Interviewer: The target is a DUF4296 domain-containing protein from Cytophagales.

Target sequence: MRTIKWAVMLIFLSCNENSKPPKDILGREKMAEILADIHMAESRVSKMNLRSMDSSVVVFSKLQQDIWAKYEVDSSLYNKSYSYYASNPEAMNSLYEIVTQKLEKTDTTSVKQ

Starting nanobody, numbered sequentially along the chain: QVQLVESGGGLVQAGGSLRLSCAASESLSRGTVMGWFRQAPGPEREFVATIRVVLGTTYYRNSVKGRFTISRDNAKNTVYLQMNNMKPEDTAVYYCAATVSSFLFGRDSFQYWGQGTQVTVSS

Designer: All structures and binding effects here are computed, with no binder made or measured.

Interviewer: What happens with T58→H and Y59→E in the binder's CDR2?

Designer: The pair is predicted to bind worse. Position 58 keeps its backbone hydrogen bond to target S46. Y59 packs against target S46, M53 and S56 and hydrogen-bonds to S56, whereas glutamate retains only M53. Losing the ring may be the cost, though both positions change.

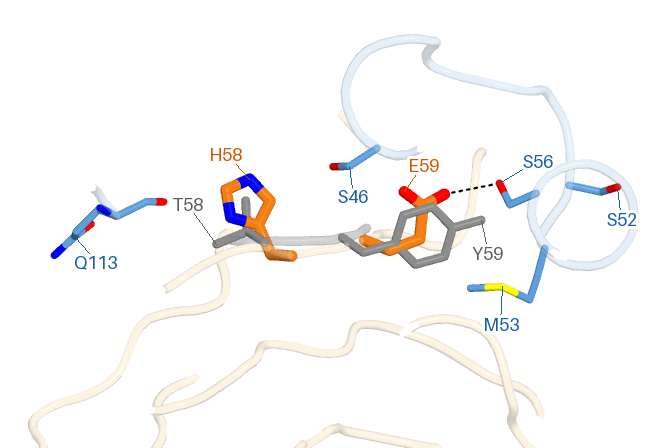
T58→H and Y59→E near target S46, M53 and S56, with old side chains gray, new ones orange and target residues blue. Each close-up shows one of several predicted models, with close polar atoms joined by dashes; only those that persist from model to model count as bonds in the text.

Interviewer: And G31→S in CDR1 with S102→I in CDR3?

Designer: They are expected to reduce affinity sharply. G31 grazes target Y82 and Y96, while serine makes no lasting contact. Isoleucine lies against target Y78 and Y82, just as S102 does. These small differences don't explain the drop.

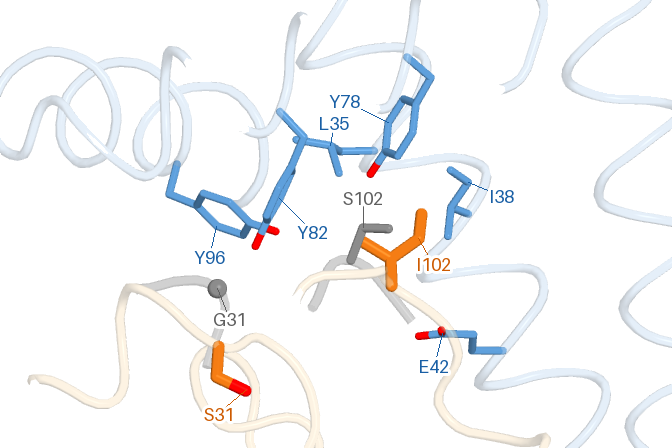
G31→S and S102→I with target Y78, Y82 and Y96.

Interviewer: What about F103→V in CDR3?

Designer: It is predicted to be neutral, so the baseline stays. Phenylalanine reaches target F60, Q64 and Y78, and valine only F60. A smaller hydrophobic group against F60 apparently suffices.

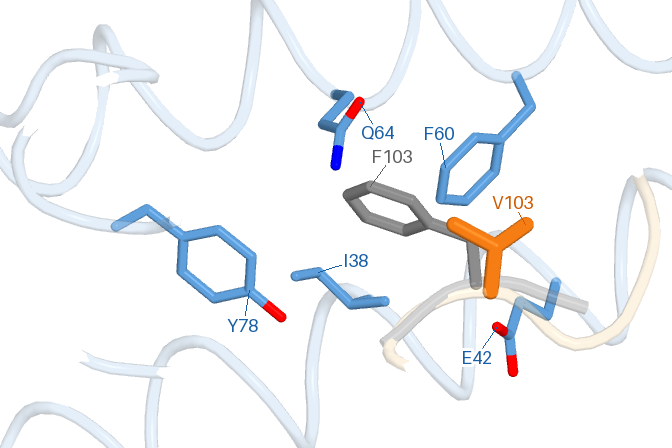
F103→V with target F60, Q64 and Y78.

Interviewer: How about T57→S in CDR2 with F105→W in CDR3?

Designer: The calculation strongly disfavors them. Serine lacks threonine's methyl group and loses its contact with target S43. Tryptophan keeps target E42, V45 and F60 but gives up S56, and binder V100 loses its backbone hydrogen bond to target Y82. The larger ring may fit poorly, but either mutation could be responsible.

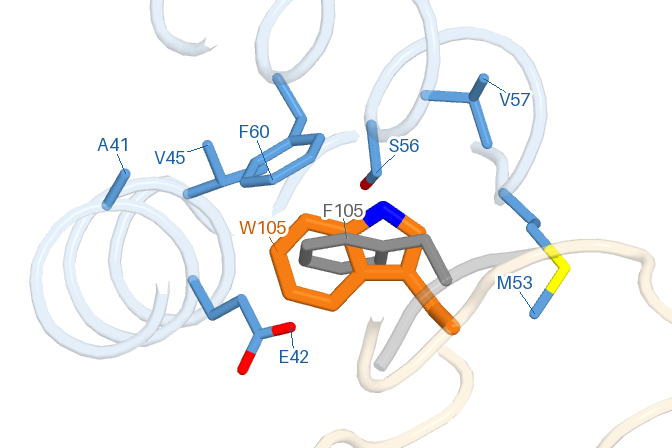
F105→W with target E42, V45, S56 and F60.

Interviewer: What does L55→P do in CDR2?

Designer: It is predicted to be tolerated, with no gain, and is not kept. Proline covers target H39 and L103 as leucine does, so either nonpolar side chain seems to serve. Binder R52 loses its hydrogen bond to H39, while binder V54 picks up target Y96.

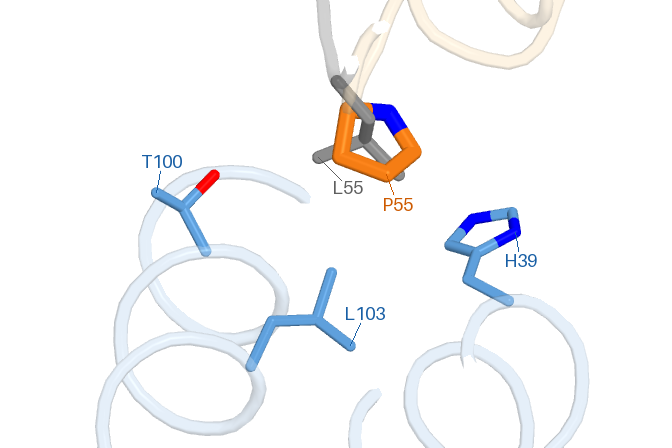
L55→P with target H39 and L103.

Interviewer: And S102→Q with F105→M, both in CDR3?

Designer: This design is predicted to bind better and becomes the baseline. Glutamine gives up target Y78 but stays against Y82, bonds to it through the backbone, and extends a hydrogen bond to N79. Methionine trades target E42 and V45 for V57, keeping S56 and F60. A longer polar group and a flexible hydrophobic one plausibly suit these helical surfaces, though their contributions can't be separated.

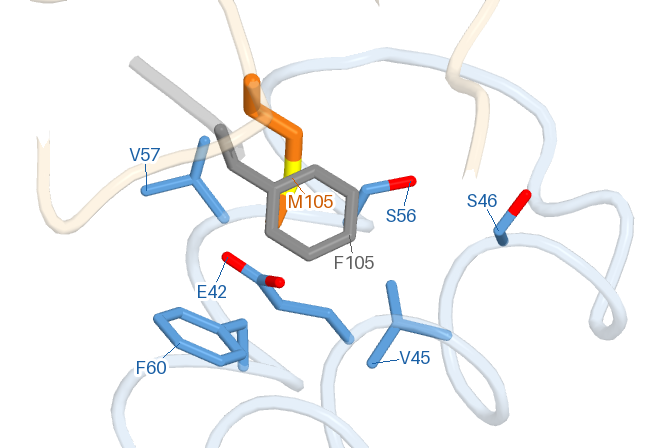
F105→M with target E42, V45, S56, V57 and F60.

Interviewer: From there, what about R52→H in CDR2?

Designer: It is predicted to be highly damaging. Arginine lies against target H39 and E42, hydrogen-bonding to the first and forming a salt bridge with the second. Histidine, shorter and mostly uncharged, touches only target Y96. Binder R30 also loses its bonds to target N93 and E97.

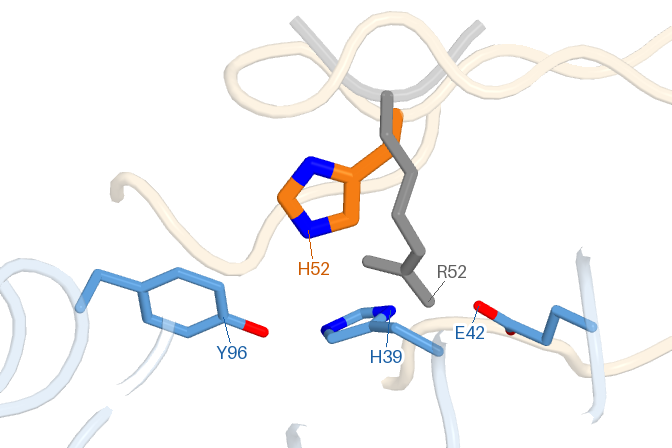
R52→H with target H39, E42 and Y96.

Interviewer: And R52→K?

Designer: Lysine is also expected to reduce affinity greatly. It keeps the salt bridge to target E42 but loses the packing and the H39 hydrogen bond, and binder R30 again loses its bonds. Charge alone seems insufficient without arginine's broad, flat guanidinium group.

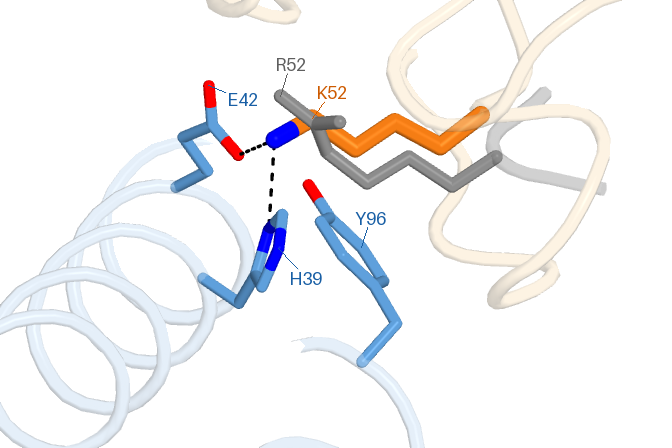
R52→K with target H39, E42 and Y96.

Interviewer: What about R52→T?

Designer: It is strongly disfavored by the calculation, which finds no reliable binding arrangement, so its contacts are unknown. Short, neutral threonine presumably cannot span target H39 and E42 as arginine does.

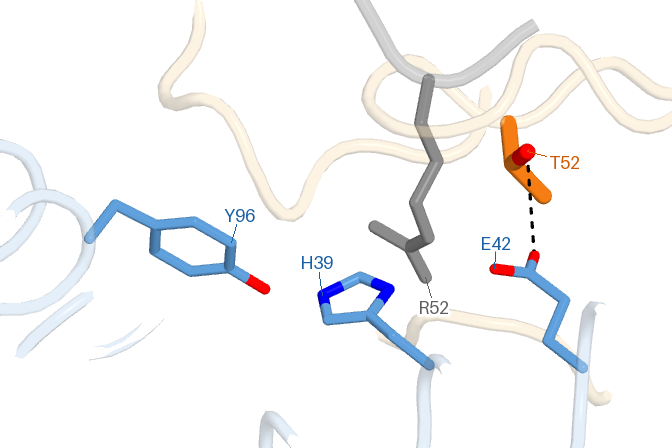
R52→T with target H39, E42 and Y96.

Interviewer: How do R30→L in CDR1 and R107→L in CDR3 fare?

Designer: Together they are predicted to be severely deleterious, and the binder's placement is uncertain. In the baseline, R30 rests on target N93 and Y96 and forms a salt bridge with E97. R107 rests on target M53 and V57 and pairs with D54. Leucines can make neither salt bridge, but this design doesn't show which matters.

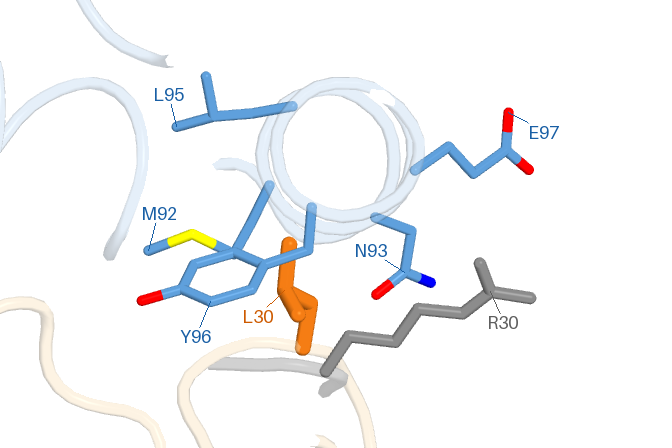
R30→L, laid onto the earlier design's pose, with target N93, Y96 and E97.

Interviewer: And Y59→Q with F103→Y?

Designer: The design is predicted to bind far worse, with no trustworthy model of the complex. Glutamine removes the ring that sits on target M53 and S56, while tyrosine adds a hydroxyl to the side chain facing target F60. Either could plausibly upset the packing.

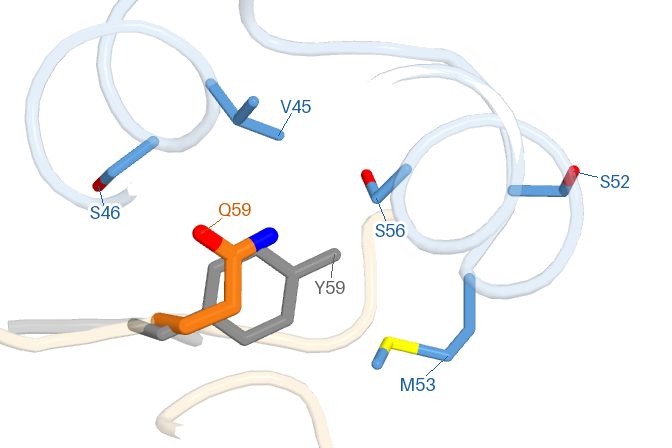
Y59→Q with target S46, M53 and S56.

Interviewer: What about S29→K with R30→K in CDR1?

Designer: A large reduction in affinity is expected. S29 only brushes target M92 and N93, whereas K29 hydrogen-bonds to the backbone of target A86. K30 stays against target N93 and Y96 but lacks the N93 backbone bond and the E97 salt bridge. In CDR3, V100 loses target A86 and M105 loses F60, so the new bond may come at the expense of the wider fit.

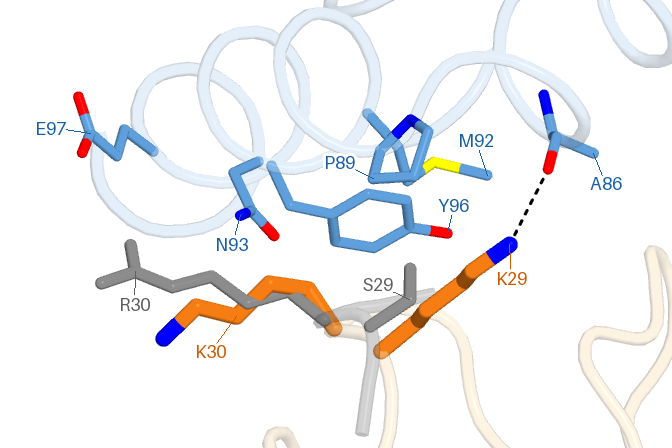
S29→K and R30→K with target A86, N93, Y96 and E97.

Interviewer: And L55→A with R107→S?

Designer: These are predicted to be very damaging. Alanine loses target H39 and scarcely reaches L103. Serine keeps none of arginine's contacts with target M53, D54 and V57, and binder Q102 loses its bond to target N79. Both side chains may simply be too small.

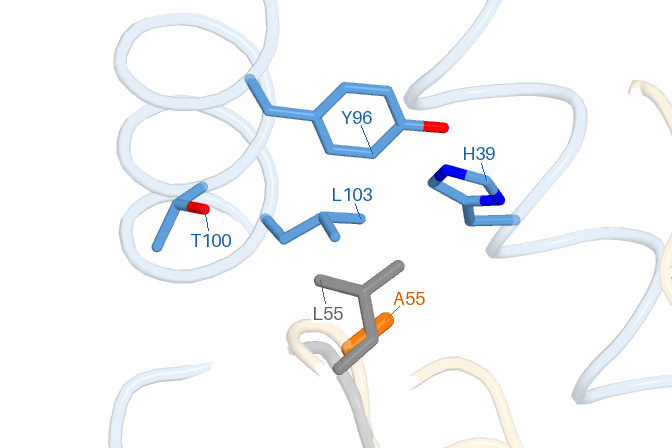
L55→A with target H39 and L103.

Interviewer: What does R30→K do alone?

Designer: It is predicted to be advantageous and joins the baseline. Lysine preserves the packing against target N93 and Y96, the backbone bond to N93 and the salt bridge with E97, so the contacts don't explain the gain. The result does implicate S29→K in the earlier pair's decline.

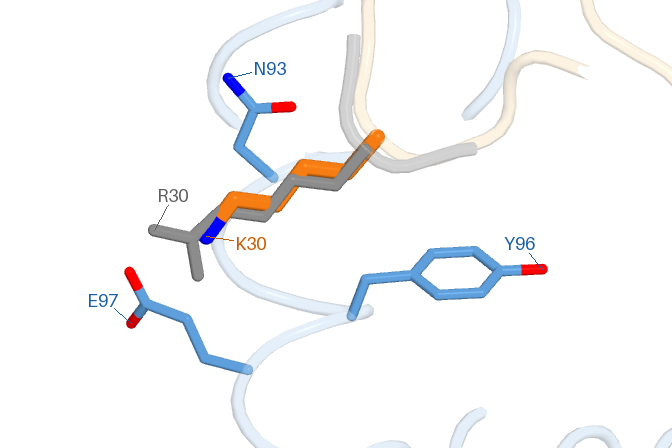
R30→K with target N93, Y96 and E97.

Interviewer: And S29→R on that baseline?

Designer: It is predicted to bind much worse. Serine's light touch on target M92 and N93 goes, and arginine finds no stable partner. Backbone bonds from binder K30 to target N93 and from binder Q102 to target Y82 also disappear. As with lysine, a long positive side chain here seems to unsettle other contacts.

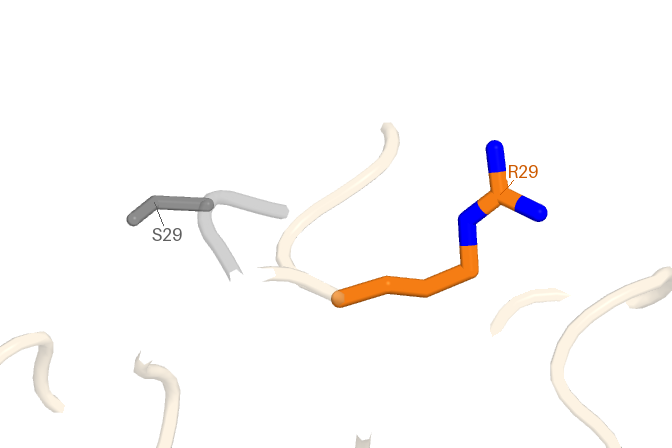
S29→R, with the old binder laid onto the new pose and no target residue close enough to draw.

Interviewer: What about G106→P with R107→L in CDR3?

Designer: The pair is expected to enhance affinity and is carried forward. Glycine has no consistent contact, while proline settles against target M53 and may stiffen the loop. Leucine keeps target V57 but gives up M53 and the D54 salt bridge. Nonpolar side chains seem to suit this patch, though neither mutation is isolated. Since this design does without that salt bridge, R30→L is the likelier problem in the earlier leucine pair.

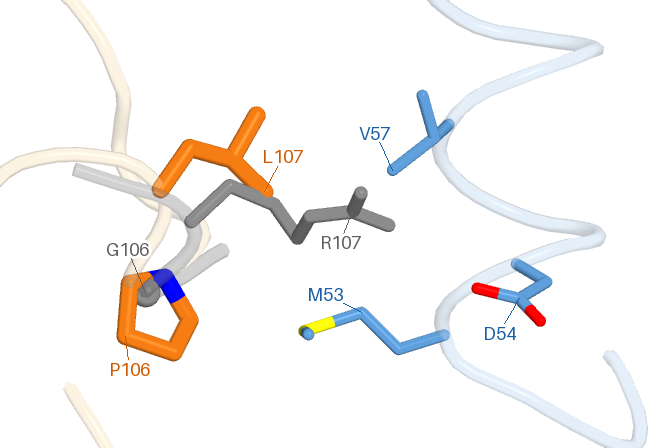
G106→P and R107→L with target M53, D54 and V57.

Interviewer: How about Y59→H with F103→K?

Designer: The calculation heavily disfavors them and cannot place the binder with confidence. Histidine may be too short to reproduce tyrosine's packing on target M53 and hydrogen bond to S56. Lysine would bring a charge toward nonpolar target F60. Either could contribute.

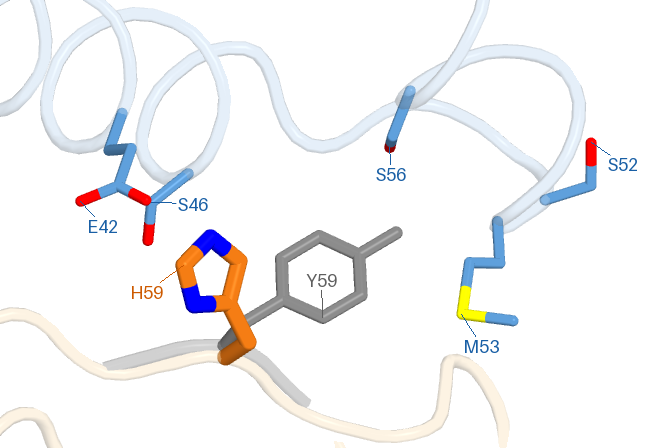
Y59→H, laid onto the earlier design's pose, with target M53 and S56.

Interviewer: And G31→A with Y59→L?

Designer: They are predicted to be strongly deleterious, again without a dependable bound structure. G31 skims target Y82, M92 and Y96, where even a methyl group might not fit. Leucine has no hydroxyl to bond with target S56. Both explanations remain inferences.

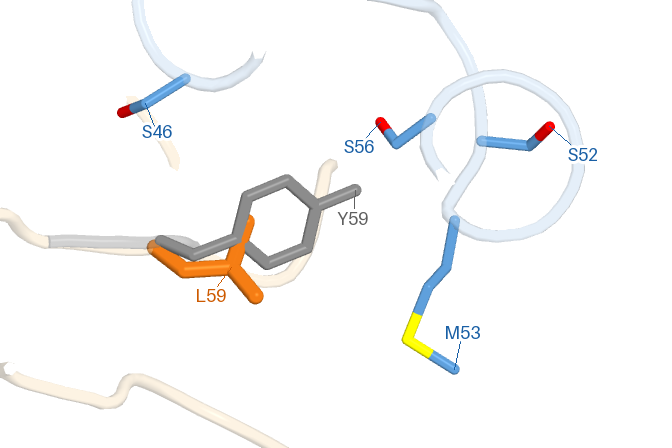
Y59→L, laid onto the earlier design's pose, with target M53 and S56.

Interviewer: Which design comes out best overall?

Designer: The one carrying R30→K, S102→Q, F105→M, G106→P and R107→L. It is predicted to bind far better than the starting nanobody, and its interface is modelled with confidence.

Its sequence: QVQLVESGGGLVQAGGSLRLSCAASESLSKGTVMGWFRQAPGPEREFVATIRVVLGTTYYRNSVKGRFTISRDNAKNTVYLQMNNMKPEDTAVYYCAATVSQFLMPLDSFQYWGQGTQVTVSS

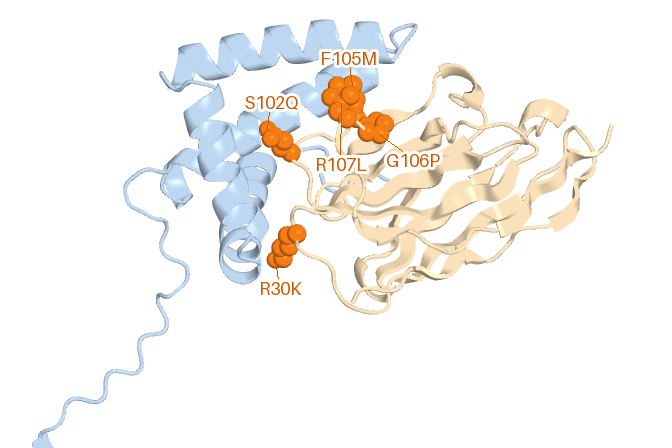
The final complex, with the target pale blue, the binder pale orange and side chains that differ from the start as orange spheres.

Interviewer: So what does this target want from a binder?

Designer: The predictions favor arginine at binder position 52, engaging both target H39 and E42; histidine, lysine and threonine all fall far short. Nearby, leucine or proline at binder 55 covers target H39 and L103. They also favor keeping binder Y59 against target M53 and S56, although every replacement comes with a second mutation.

In CDR3, they favor hydrophobic side chains over target M53, V57 and F60, supplied by binder M105, P106 and L107, with phenylalanine or valine at 103. Polar Q102 accompanies these, bonding to target N79 and Y82. In CDR1, lysine is preferred to arginine at binder 30, beside target N93, Y96 and E97.

The predictions argue against long positive side chains at binder 29. Less certainly, because the evidence comes from paired mutations, they argue against enlarging binder G31, removing the charge at 30, putting tryptophan at 105 or a polar group at 103, and trimming 55, 57 or 107 to alanine or serine.